User: The target is a PqqD family protein from Lactobacillales, possibly a single domain of it. Where does an antibody Fv sit on it?

Target: MFELLLDTEFLTFSDQAVLVKEGYIFEINETGEEIIRMIIKGNDIDDIKLYLFEKFNVVDKHELDNDVDNFVEFLLKNELARRVL

Starting Fv: VH: EVQLVESGPALVKPTQTLTLTCSFSGFSLSTRGIALSWIRQPPGKALEWLALIYLIEDSNYITYSSSLKTRLTISKDTSKSQVVLTMTNMDPVDTATYYCARSVYDKSRFADSFDLWGRGTLVTVSS VL: QPVLTQPPSASGTPGQRVTISCSGSSSNIGRYGVSWYQQVPGTAPKLLIYGDDERPSGVPDRFSGSKSATSASLAISGLQSEDEADYYCAAETSSLGEYFVFGGGTKLTVL

Backbone model:
């Protein structure tokens, strides 16, 4: 399970979603925005994969799973999120 | 006694900035998926969602109505149990009852809903 | 041009079943949960249905909800005079700046 770090803000500007940490700006796409929403609501990664597969008319489940994993790794590597028990 | 109470001016002149405060009480912020929205309703017209902010202290997730986002700012002070909406450049068409409403997330349904509403506060924008 | 479209009015007689429609798209109703609100004139809205078809505690089972890929429906069976109110559907929408939207509302008259 993951959570956004306290100093990470999620904002939208003129059709662009961003995460902001310590003055650094990270642009994210629509899928990344949805993953952030699901994290904030308290879903784990398996819930997020199931949700996106069922609700967003995803064609390729393996590609979806990889995209979710890669986005979560991006969040961890940039210290935008942390693992929780 | 779970409550949301809106406060702010009843009358605003055109071009002024409106500031509304929602004071909330009687519920825990330890559960994820609790957010507060501002929603307005012009007299005799439909409900219009304006902005959302999640109340948990660990995040600053904020969204705005796309048509009004350049005029809106929402913020929270969880130590005071308050959320504040600021709306710039008020116009007579912005005359409405302004509500704050809590949304809760149901994980089994992947769904949000507004389960608690304040009584609303009428803001009239007039010369 | 509301994103969610409701008929502006509906009517029925006591004891009848009435339905109120909410037309949207696959990117809102088809993707996200739908909720329904009752507003008695002069009062704040009250939640009737969430997650498409669930009732919160205290809402009678004569209120029910359903949806398809692009539309939702609120049904009221055993219509009573106190059901005379405005009814709104709501849904989340596609991301990037418009997260919640309400339908235009339906004024229900009990004849």
């Amino acid at each position: 399970m993951f959570e956004l770090l306290l100093d990470t803000e999620f904002l939208t500007f003129s059709d662009q979603a961003v995460l902001v940490k310590e003055g650094y700006i990270f642009e994210i796409n629509e899928t990344g925005e949805e993953i952030i929403r699901m994290i904030i609501k308290g879903n784990d990664i398996d819930d997020i994969k199931l949700y996106l597969f069922e609700k967003f008319n995803v064609v390729d489940k393996h590609e979806l799973d990889n995209d979710v994993d890669n986005f979560v790794e991006f969040l961890l590597k940039n210290e935008l999120a942390r693992r929780v028990l | 006694e779970v409550q949301l109470v809106e406060s702010g001016p009843a009358l605003v002149k055109p071009t002024q900035t409106l500031t509304l405060t929602c004071s909330f009480s009687g519920f825990s912020l330890s559960t994820r998926g609790i957010a507060l929205s501002w929603i307005r309703q012009p007299p005799g017209k439909a409900l219009e969602w304006l902005a959302l902010i999640y109340l948990i202290e660990d995040s600053n997730y904020i969204t705005y109505s796309s048509s009004l986002k350049t005029r809106l700012t929402i913020s929270k002070d969880t130590s005071k149990s308050q959320v504040v909406l600021t709306m710039t450049n008020m116009d007579p068409v912005d005359t409405a009852t302004y509500y704050c409403a809590r949304s809760v997330y149901d994980k089994s349904r992947f769904a949000d809903s507004f389960d608690l509403w304040g009584r609303g506060t009428l803001v009239t924008v007039s010369s | 041009q509301p994103v969610l479209t409701q008929p502006p009015s509906a009517s029925g007689t006591p004891g009848q079943r009435v339905t109120i429609s909410c037309s949207g798209s696959s990117s809102n109703i088809g993707r996200y949960g739908v909720s329904w609100y009752q507003q008695v004139p002069g009062t704040a809205p009250k939640l009737l249905i969430y997650g498409d078809d669930e009732r919160p505690s205290g809402v009678p089972d004569r209120f029910s909800g359903s949806k398809s890929a692009t539309s939702a429906s609120l049904a009221i069976s055993g219509l009573q005079s106190e059901d005379e109110a405005d009814y709104y559907c709501a849904a989340e929408t596609s991301s990037l700046g418009e997260y919640f939207v309400f339908g235009g509302g339906t004024k229900l008259t009990v004849l």

Expert: Across a helical face bearing the target's E30, E33, E34, R37, I40 and K41, reaching Y51 on one side and E3 and F10 on the other. Numbering is sequential along each chain. Every structure here, and every rise, fall or standstill in binding, is computed rather than measured.

User: Up, down or flat: how do heavy Y to N at position 105 and light Y to F at positions 32 and 99 affect binding?

Expert: Down, by prediction. Heavy N105 still hydrogen-bonds to the target's N43 but no longer packs against it. Light F32 lacks the hydroxyl that bonded to the target's E34, while light F99 stays against R37. The pose shifts, and no single substitution can be blamed.

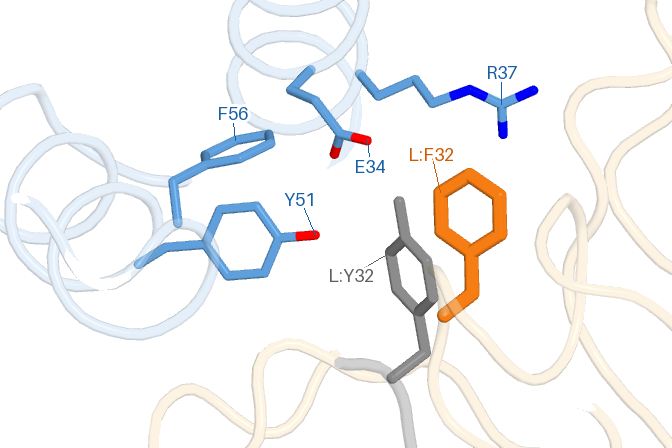
Light Y to F at position 32 near the target's E34 and R37, with the old side chain gray, the new orange and target residues blue. Each close-up shows one of several predicted models, with close polar atoms joined by dashes; a bond that most other predictions lack is treated as absent in the text.

User: Does heavy Y to E at position 105 alone reduce binding?

Expert: Yes, it is predicted to. Glutamate also keeps the bond to the target's N43 and the contact with K41, but loses the N43 packing, and the pose shifts. Tyrosine's ring probably matters beyond its hydrogen bond.

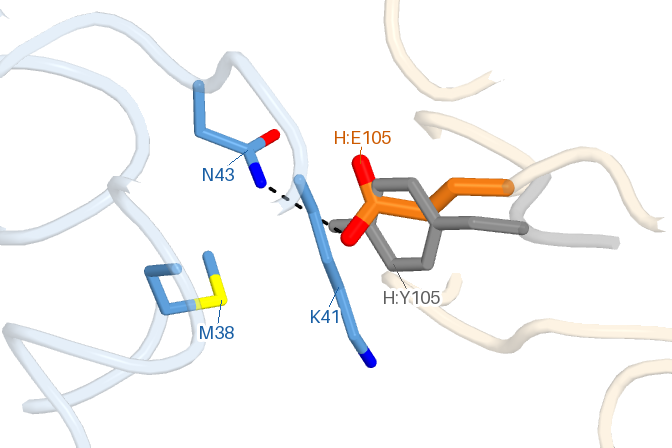
Heavy Y to E at position 105, with the target's M38, K41 and N43.

User: Predict the effect of heavy G to S at position 33 on complex formation.

Expert: It is predicted to be about unchanged. Glycine and serine both only graze the target's K41. The starting Fv remains the working design.

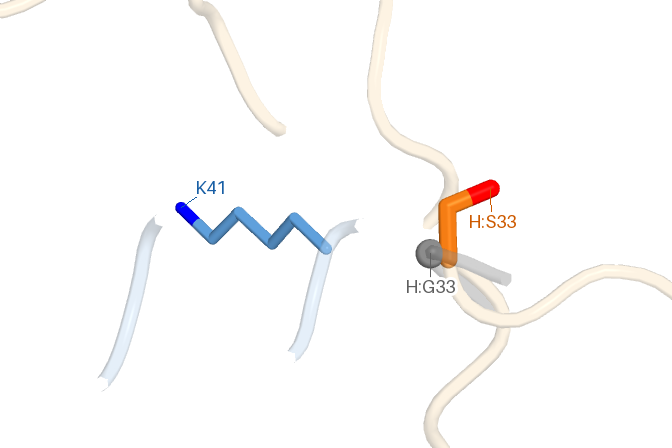
Heavy G to S at position 33, beside the target's K41.

User: True or false: light S to R at position 94 with light E to W at position 98 strengthens binding.

Expert: True, predicted binding improves, and both enter the working design. Where serine brushed the target's E30, arginine packs against it and forms a salt bridge with E33. Tryptophan lies against the target's R37, where glutamate had no stable contact. Either or both may account for the gain.

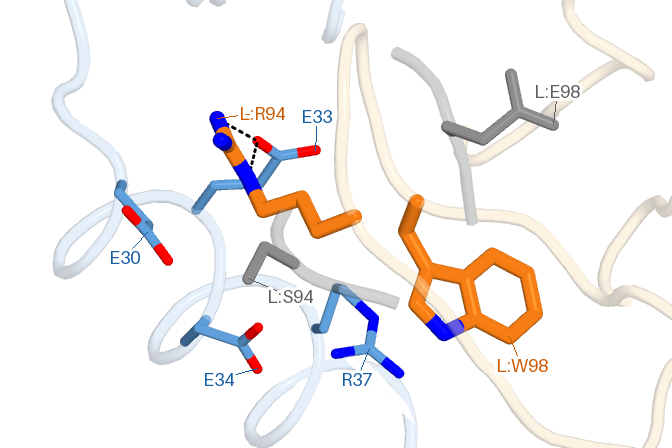
Light S to R at position 94 and E to W at position 98, with the target's E30, E33 and R37.

User: Would heavy D to N at position 112 with light G to S at position 97 make it worse or better?

Expert: Far worse in the prediction, with no reliable placement on the target. Neutral asparagine cannot keep heavy D112's salt bridge to the target's K41. Light G97 had no lasting contact, but glycine may permit a loop shape that serine resists. Either could be responsible.

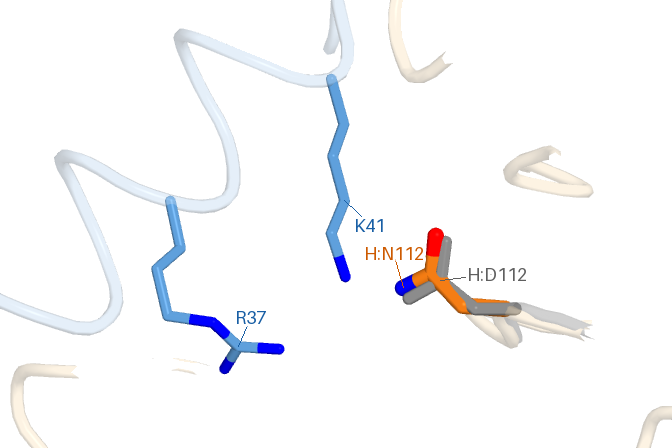
Heavy D to N at position 112, overlaid on the earlier pose beside the target's R37 and K41.

User: Is a variant with light R to Y at position 31, R to T at position 94 and W to E at position 98 a stronger binder?

Expert: No, it is predicted to be weaker. Light Y31 hydrogen-bonds to the target's E34 and R37, but the arginines' salt bridges to E30 and E33 vanish, as does tryptophan's packing on R37. This acidic patch seems to prefer positive partners, though the effects are mixed together.

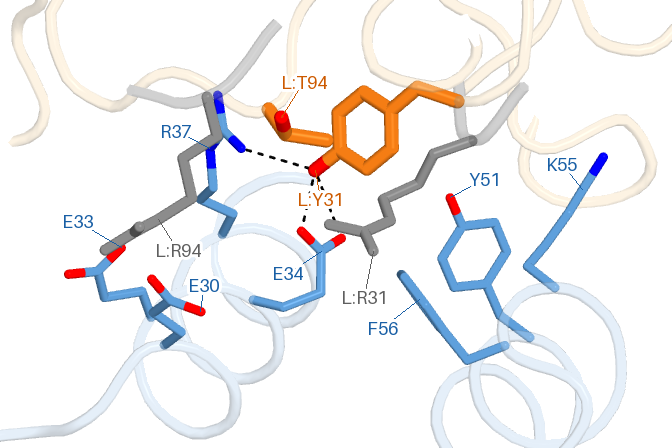
Light R to Y at position 31 and R to T at position 94, with the target's E30, E33, E34 and R37.

User: Up, down or flat for heavy F to Y at position 110 with light L to Q at position 96?

Expert: Flat, as modelled, so neither is kept. Phenylalanine nestles among the target's M38, D47, L50 and Y51; tyrosine retains only Y51, which apparently suffices here. Light position 96 skims the target's S14 either way.

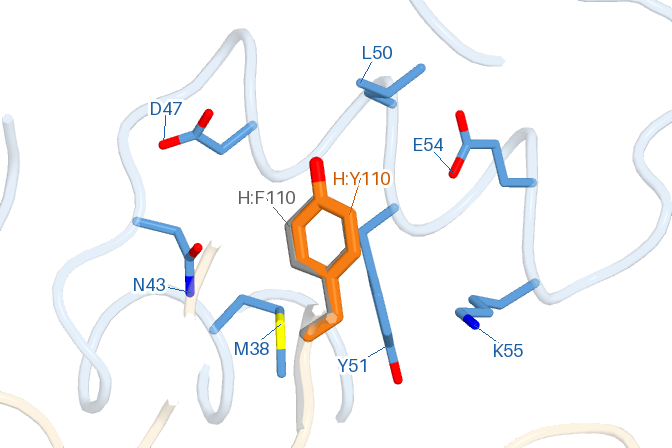
Heavy F to Y at position 110, with the target's M38, D47, L50 and Y51.

User: Does heavy N to L at position 60 reduce binding?

Expert: Yes, predicted binding drops. Asparagine hydrogen-bonds to the backbone of the target's L6, which leucine's hydrocarbon side chain cannot do. Heavy R32 also loses its salt bridge to the target's E3. Both losses plausibly contribute.

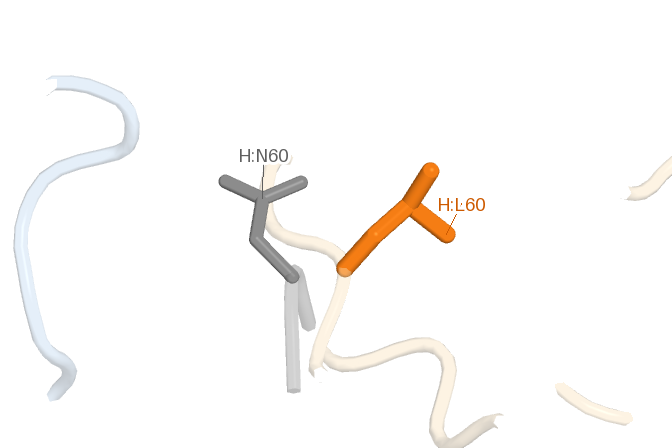
Heavy N to L at position 60, with the old binder overlaid on the new pose.

User: What does heavy Y to F at position 61 do to complex formation?

Expert: It is predicted to favor it, and this round updates the working design. The ring leaves the target's R37 but stays against F10 and I40, a nonpolar patch that may suit it better without a hydroxyl. Light W98 gains contact with the target's I40 and a backbone hydrogen bond to T12, and light R31 pairs with E34.

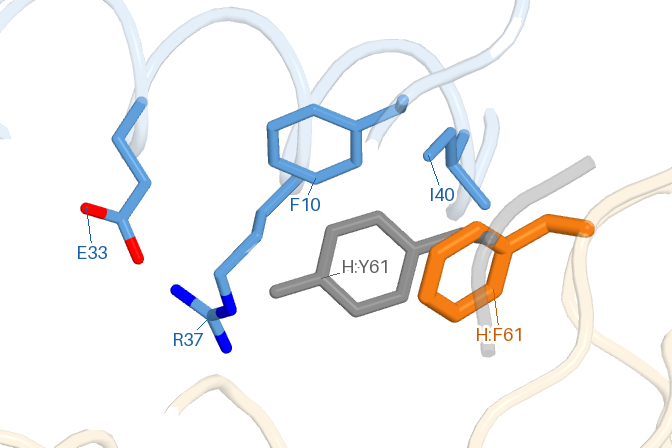
Heavy Y to F at position 61, with the target's F10, R37 and I40.

User: True or false: heavy G to S at position 33, heavy F to S at position 110 and light R to H at position 94 together strengthen binding.

Expert: False; predicted binding gets much weaker. Heavy S110 hydrogen-bonds to the target's R37 and still touches Y51, but loses M38, D47 and L50. Light H94 trades the salt bridge with the target's E33 for a hydrogen bond. Heavy S33, now bonded to the target's K41 backbone, was harmless alone earlier, so the other two are likelier causes.

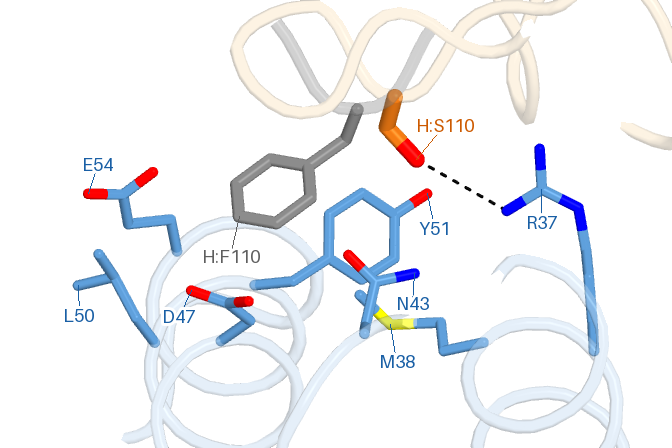
Heavy F to S at position 110, with the target's R37, M38, L50 and Y51.

User: Would heavy R to M at position 32 be worse or better?

Expert: Worse, by prediction. Methionine lies against the target's E3 and G42 but cannot keep arginine's salt bridge with E3, suggesting that the charge matters.

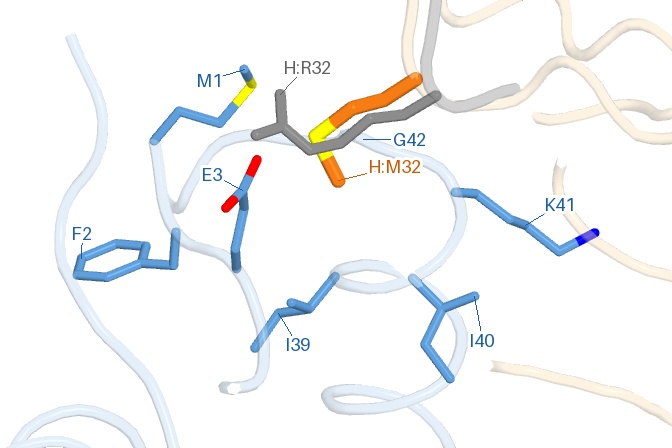
Heavy R to M at position 32, with the target's E3 and G42.

User: Does heavy K to Y at position 107 make a stronger binder?

Expert: No, the prediction is a weaker one. Lysine hydrogen-bonds to the target's G42 backbone; tyrosine bonds to the K41 backbone instead and rests on G42 and N43. Those contacts don't explain the drop, but losing a positive charge near the target's D47 might.

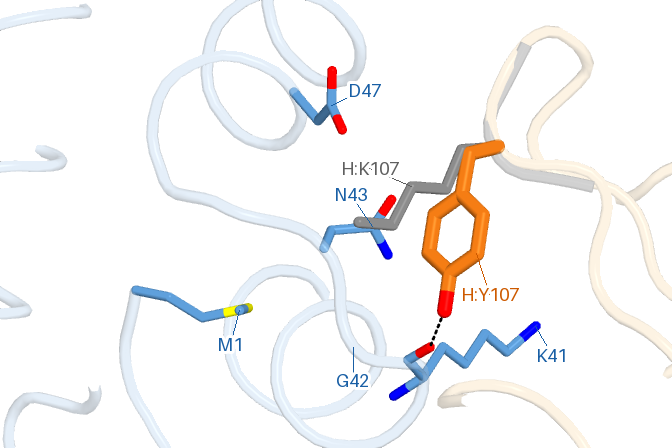
Heavy K to Y at position 107, with the target's K41, G42, N43 and D47.

User: Up, down or flat for heavy I to L at position 56, D to S at position 58 and S to L at position 103?

Expert: Up, as computed, and all three join the working design. Heavy D58 held a negative charge close to the target's E3, and serine replaces that repulsion with a hydrogen bond. Heavy L56 only grazes E3, and heavy L103 makes no consistent contact. Charge relief is a plausible explanation, though no round isolates it.

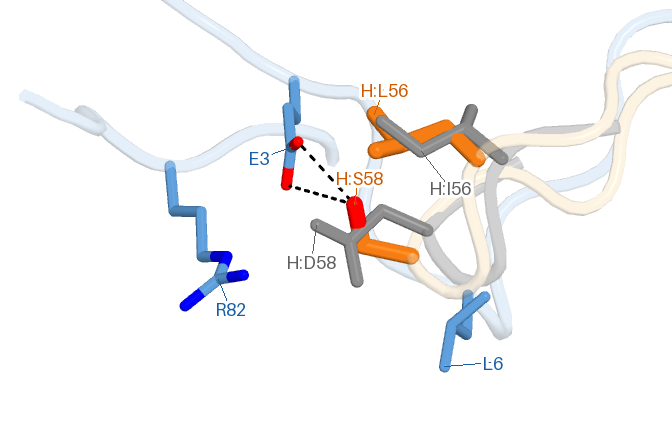
Heavy D to S at position 58 and I to L at position 56, with the target's E3 and L6.

User: Does light R to Y at position 94 reduce binding?

Expert: Yes, a reduction is predicted. Tyrosine preserves the packing on the target's E30 and E33, but the E33 salt bridge becomes a hydrogen bond, and light R31 loses its pairing with E34. As the threonine and histidine variants hinted, this position seems to need a full positive charge.

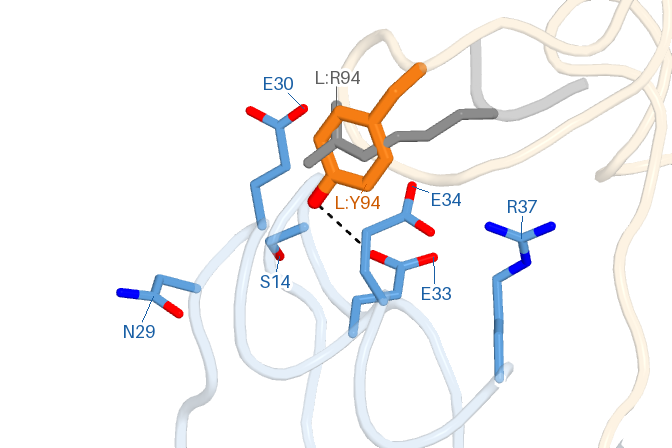
Light R to Y at position 94, with the target's E30, E33 and E34.

User: Predict how heavy G to L at position 33 with heavy F to Y at position 110 affects complex formation.

Expert: It is predicted to be strongly disfavored, and no dependable pose emerges. Tyrosine at heavy 110 was tolerated in an earlier design, so suspicion falls on leucine, which may not fit where glycine sits beside the target's K41. That remains an inference.

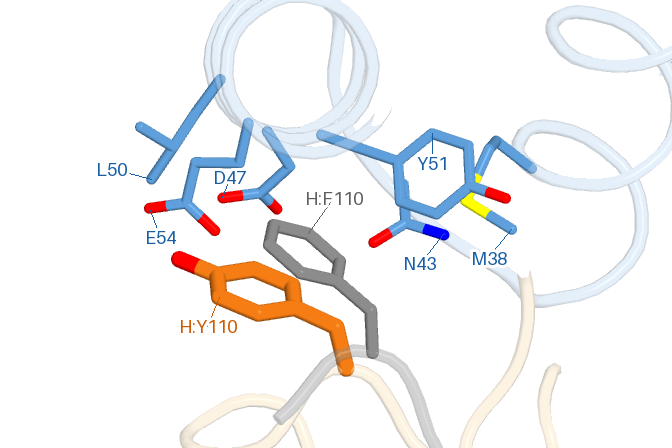
Heavy F to Y at position 110, overlaid on the earlier pose near the target's D47, L50 and Y51.

User: True or false: heavy F to L at position 110 strengthens binding.

Expert: False; predicted binding falls sharply. Leucine keeps the target's Y51 but loses D47 and L50, and light W98 loses its bond to T12. The tolerated tyrosine also kept only Y51, so the aromatic ring itself probably matters.

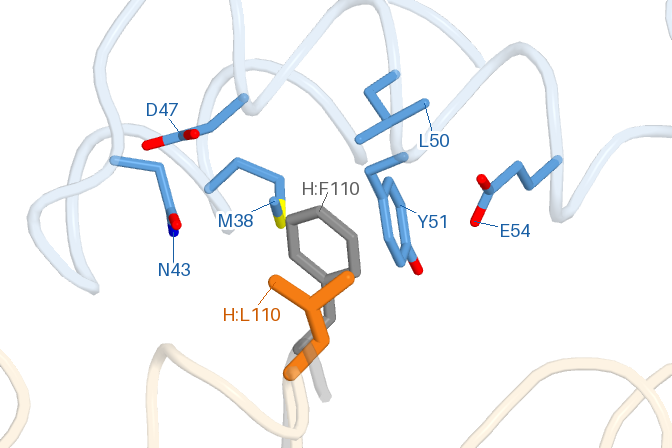
Heavy F to L at position 110, with the target's D47, L50 and Y51.

User: Which design comes out best?

Expert: The one carrying heavy L56, S58, F61 and L103 with light R94 and W98. It has a confidently modelled interface and is predicted to bind far better than the start.

Final Fv: VH: EVQLVESGPALVKPTQTLTLTCSFSGFSLSTRGIALSWIRQPPGKALEWLALIYLLESSNFITYSSSLKTRLTISKDTSKSQVVLTMTNMDPVDTATYYCARLVYDKSRFADSFDLWGRGTLVTVSS VL: QPVLTQPPSASGTPGQRVTISCSGSSSNIGRYGVSWYQQVPGTAPKLLIYGDDERPSGVPDRFSGSKSATSASLAISGLQSEDEADYYCAAETRSLGWYFVFGGGTKLTVL

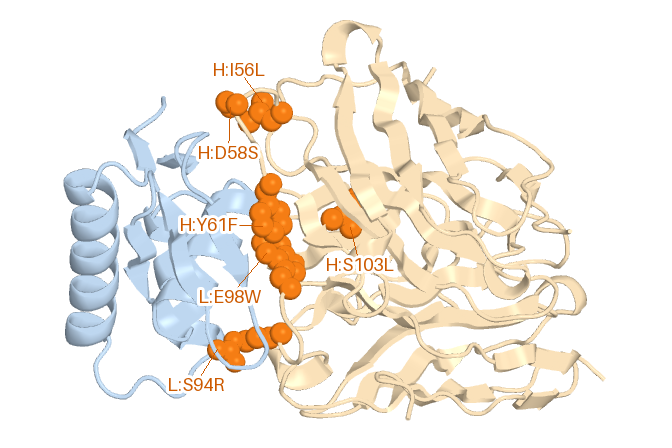
The final complex, target pale blue and binder pale orange, with side chains that differ from the start as orange spheres.

User: What does this target want from a binder?

Expert: The predictions favor matched charges: arginines at light 31 and 94 for the target's E30, E33 and E34, arginine at heavy 32 for E3, and lysine at heavy 107 near D47. The target's R37 and K41 are met by acidic light E92, and K41 also by heavy D112, though neither is tested alone.

They also favor rings: heavy F110 against the target's Y51, heavy Y105 over K41 and N43, and heavy F61 with light W98 on F10 and I40. Small polar side chains suit heavy 58 and 60, bonding to the target's E3 and L6 backbone.

They argue against neutralizing those salt bridges or removing the rings at heavy 105 and 110 and, less certainly, against an acid at heavy 58 or bulk at heavy 33.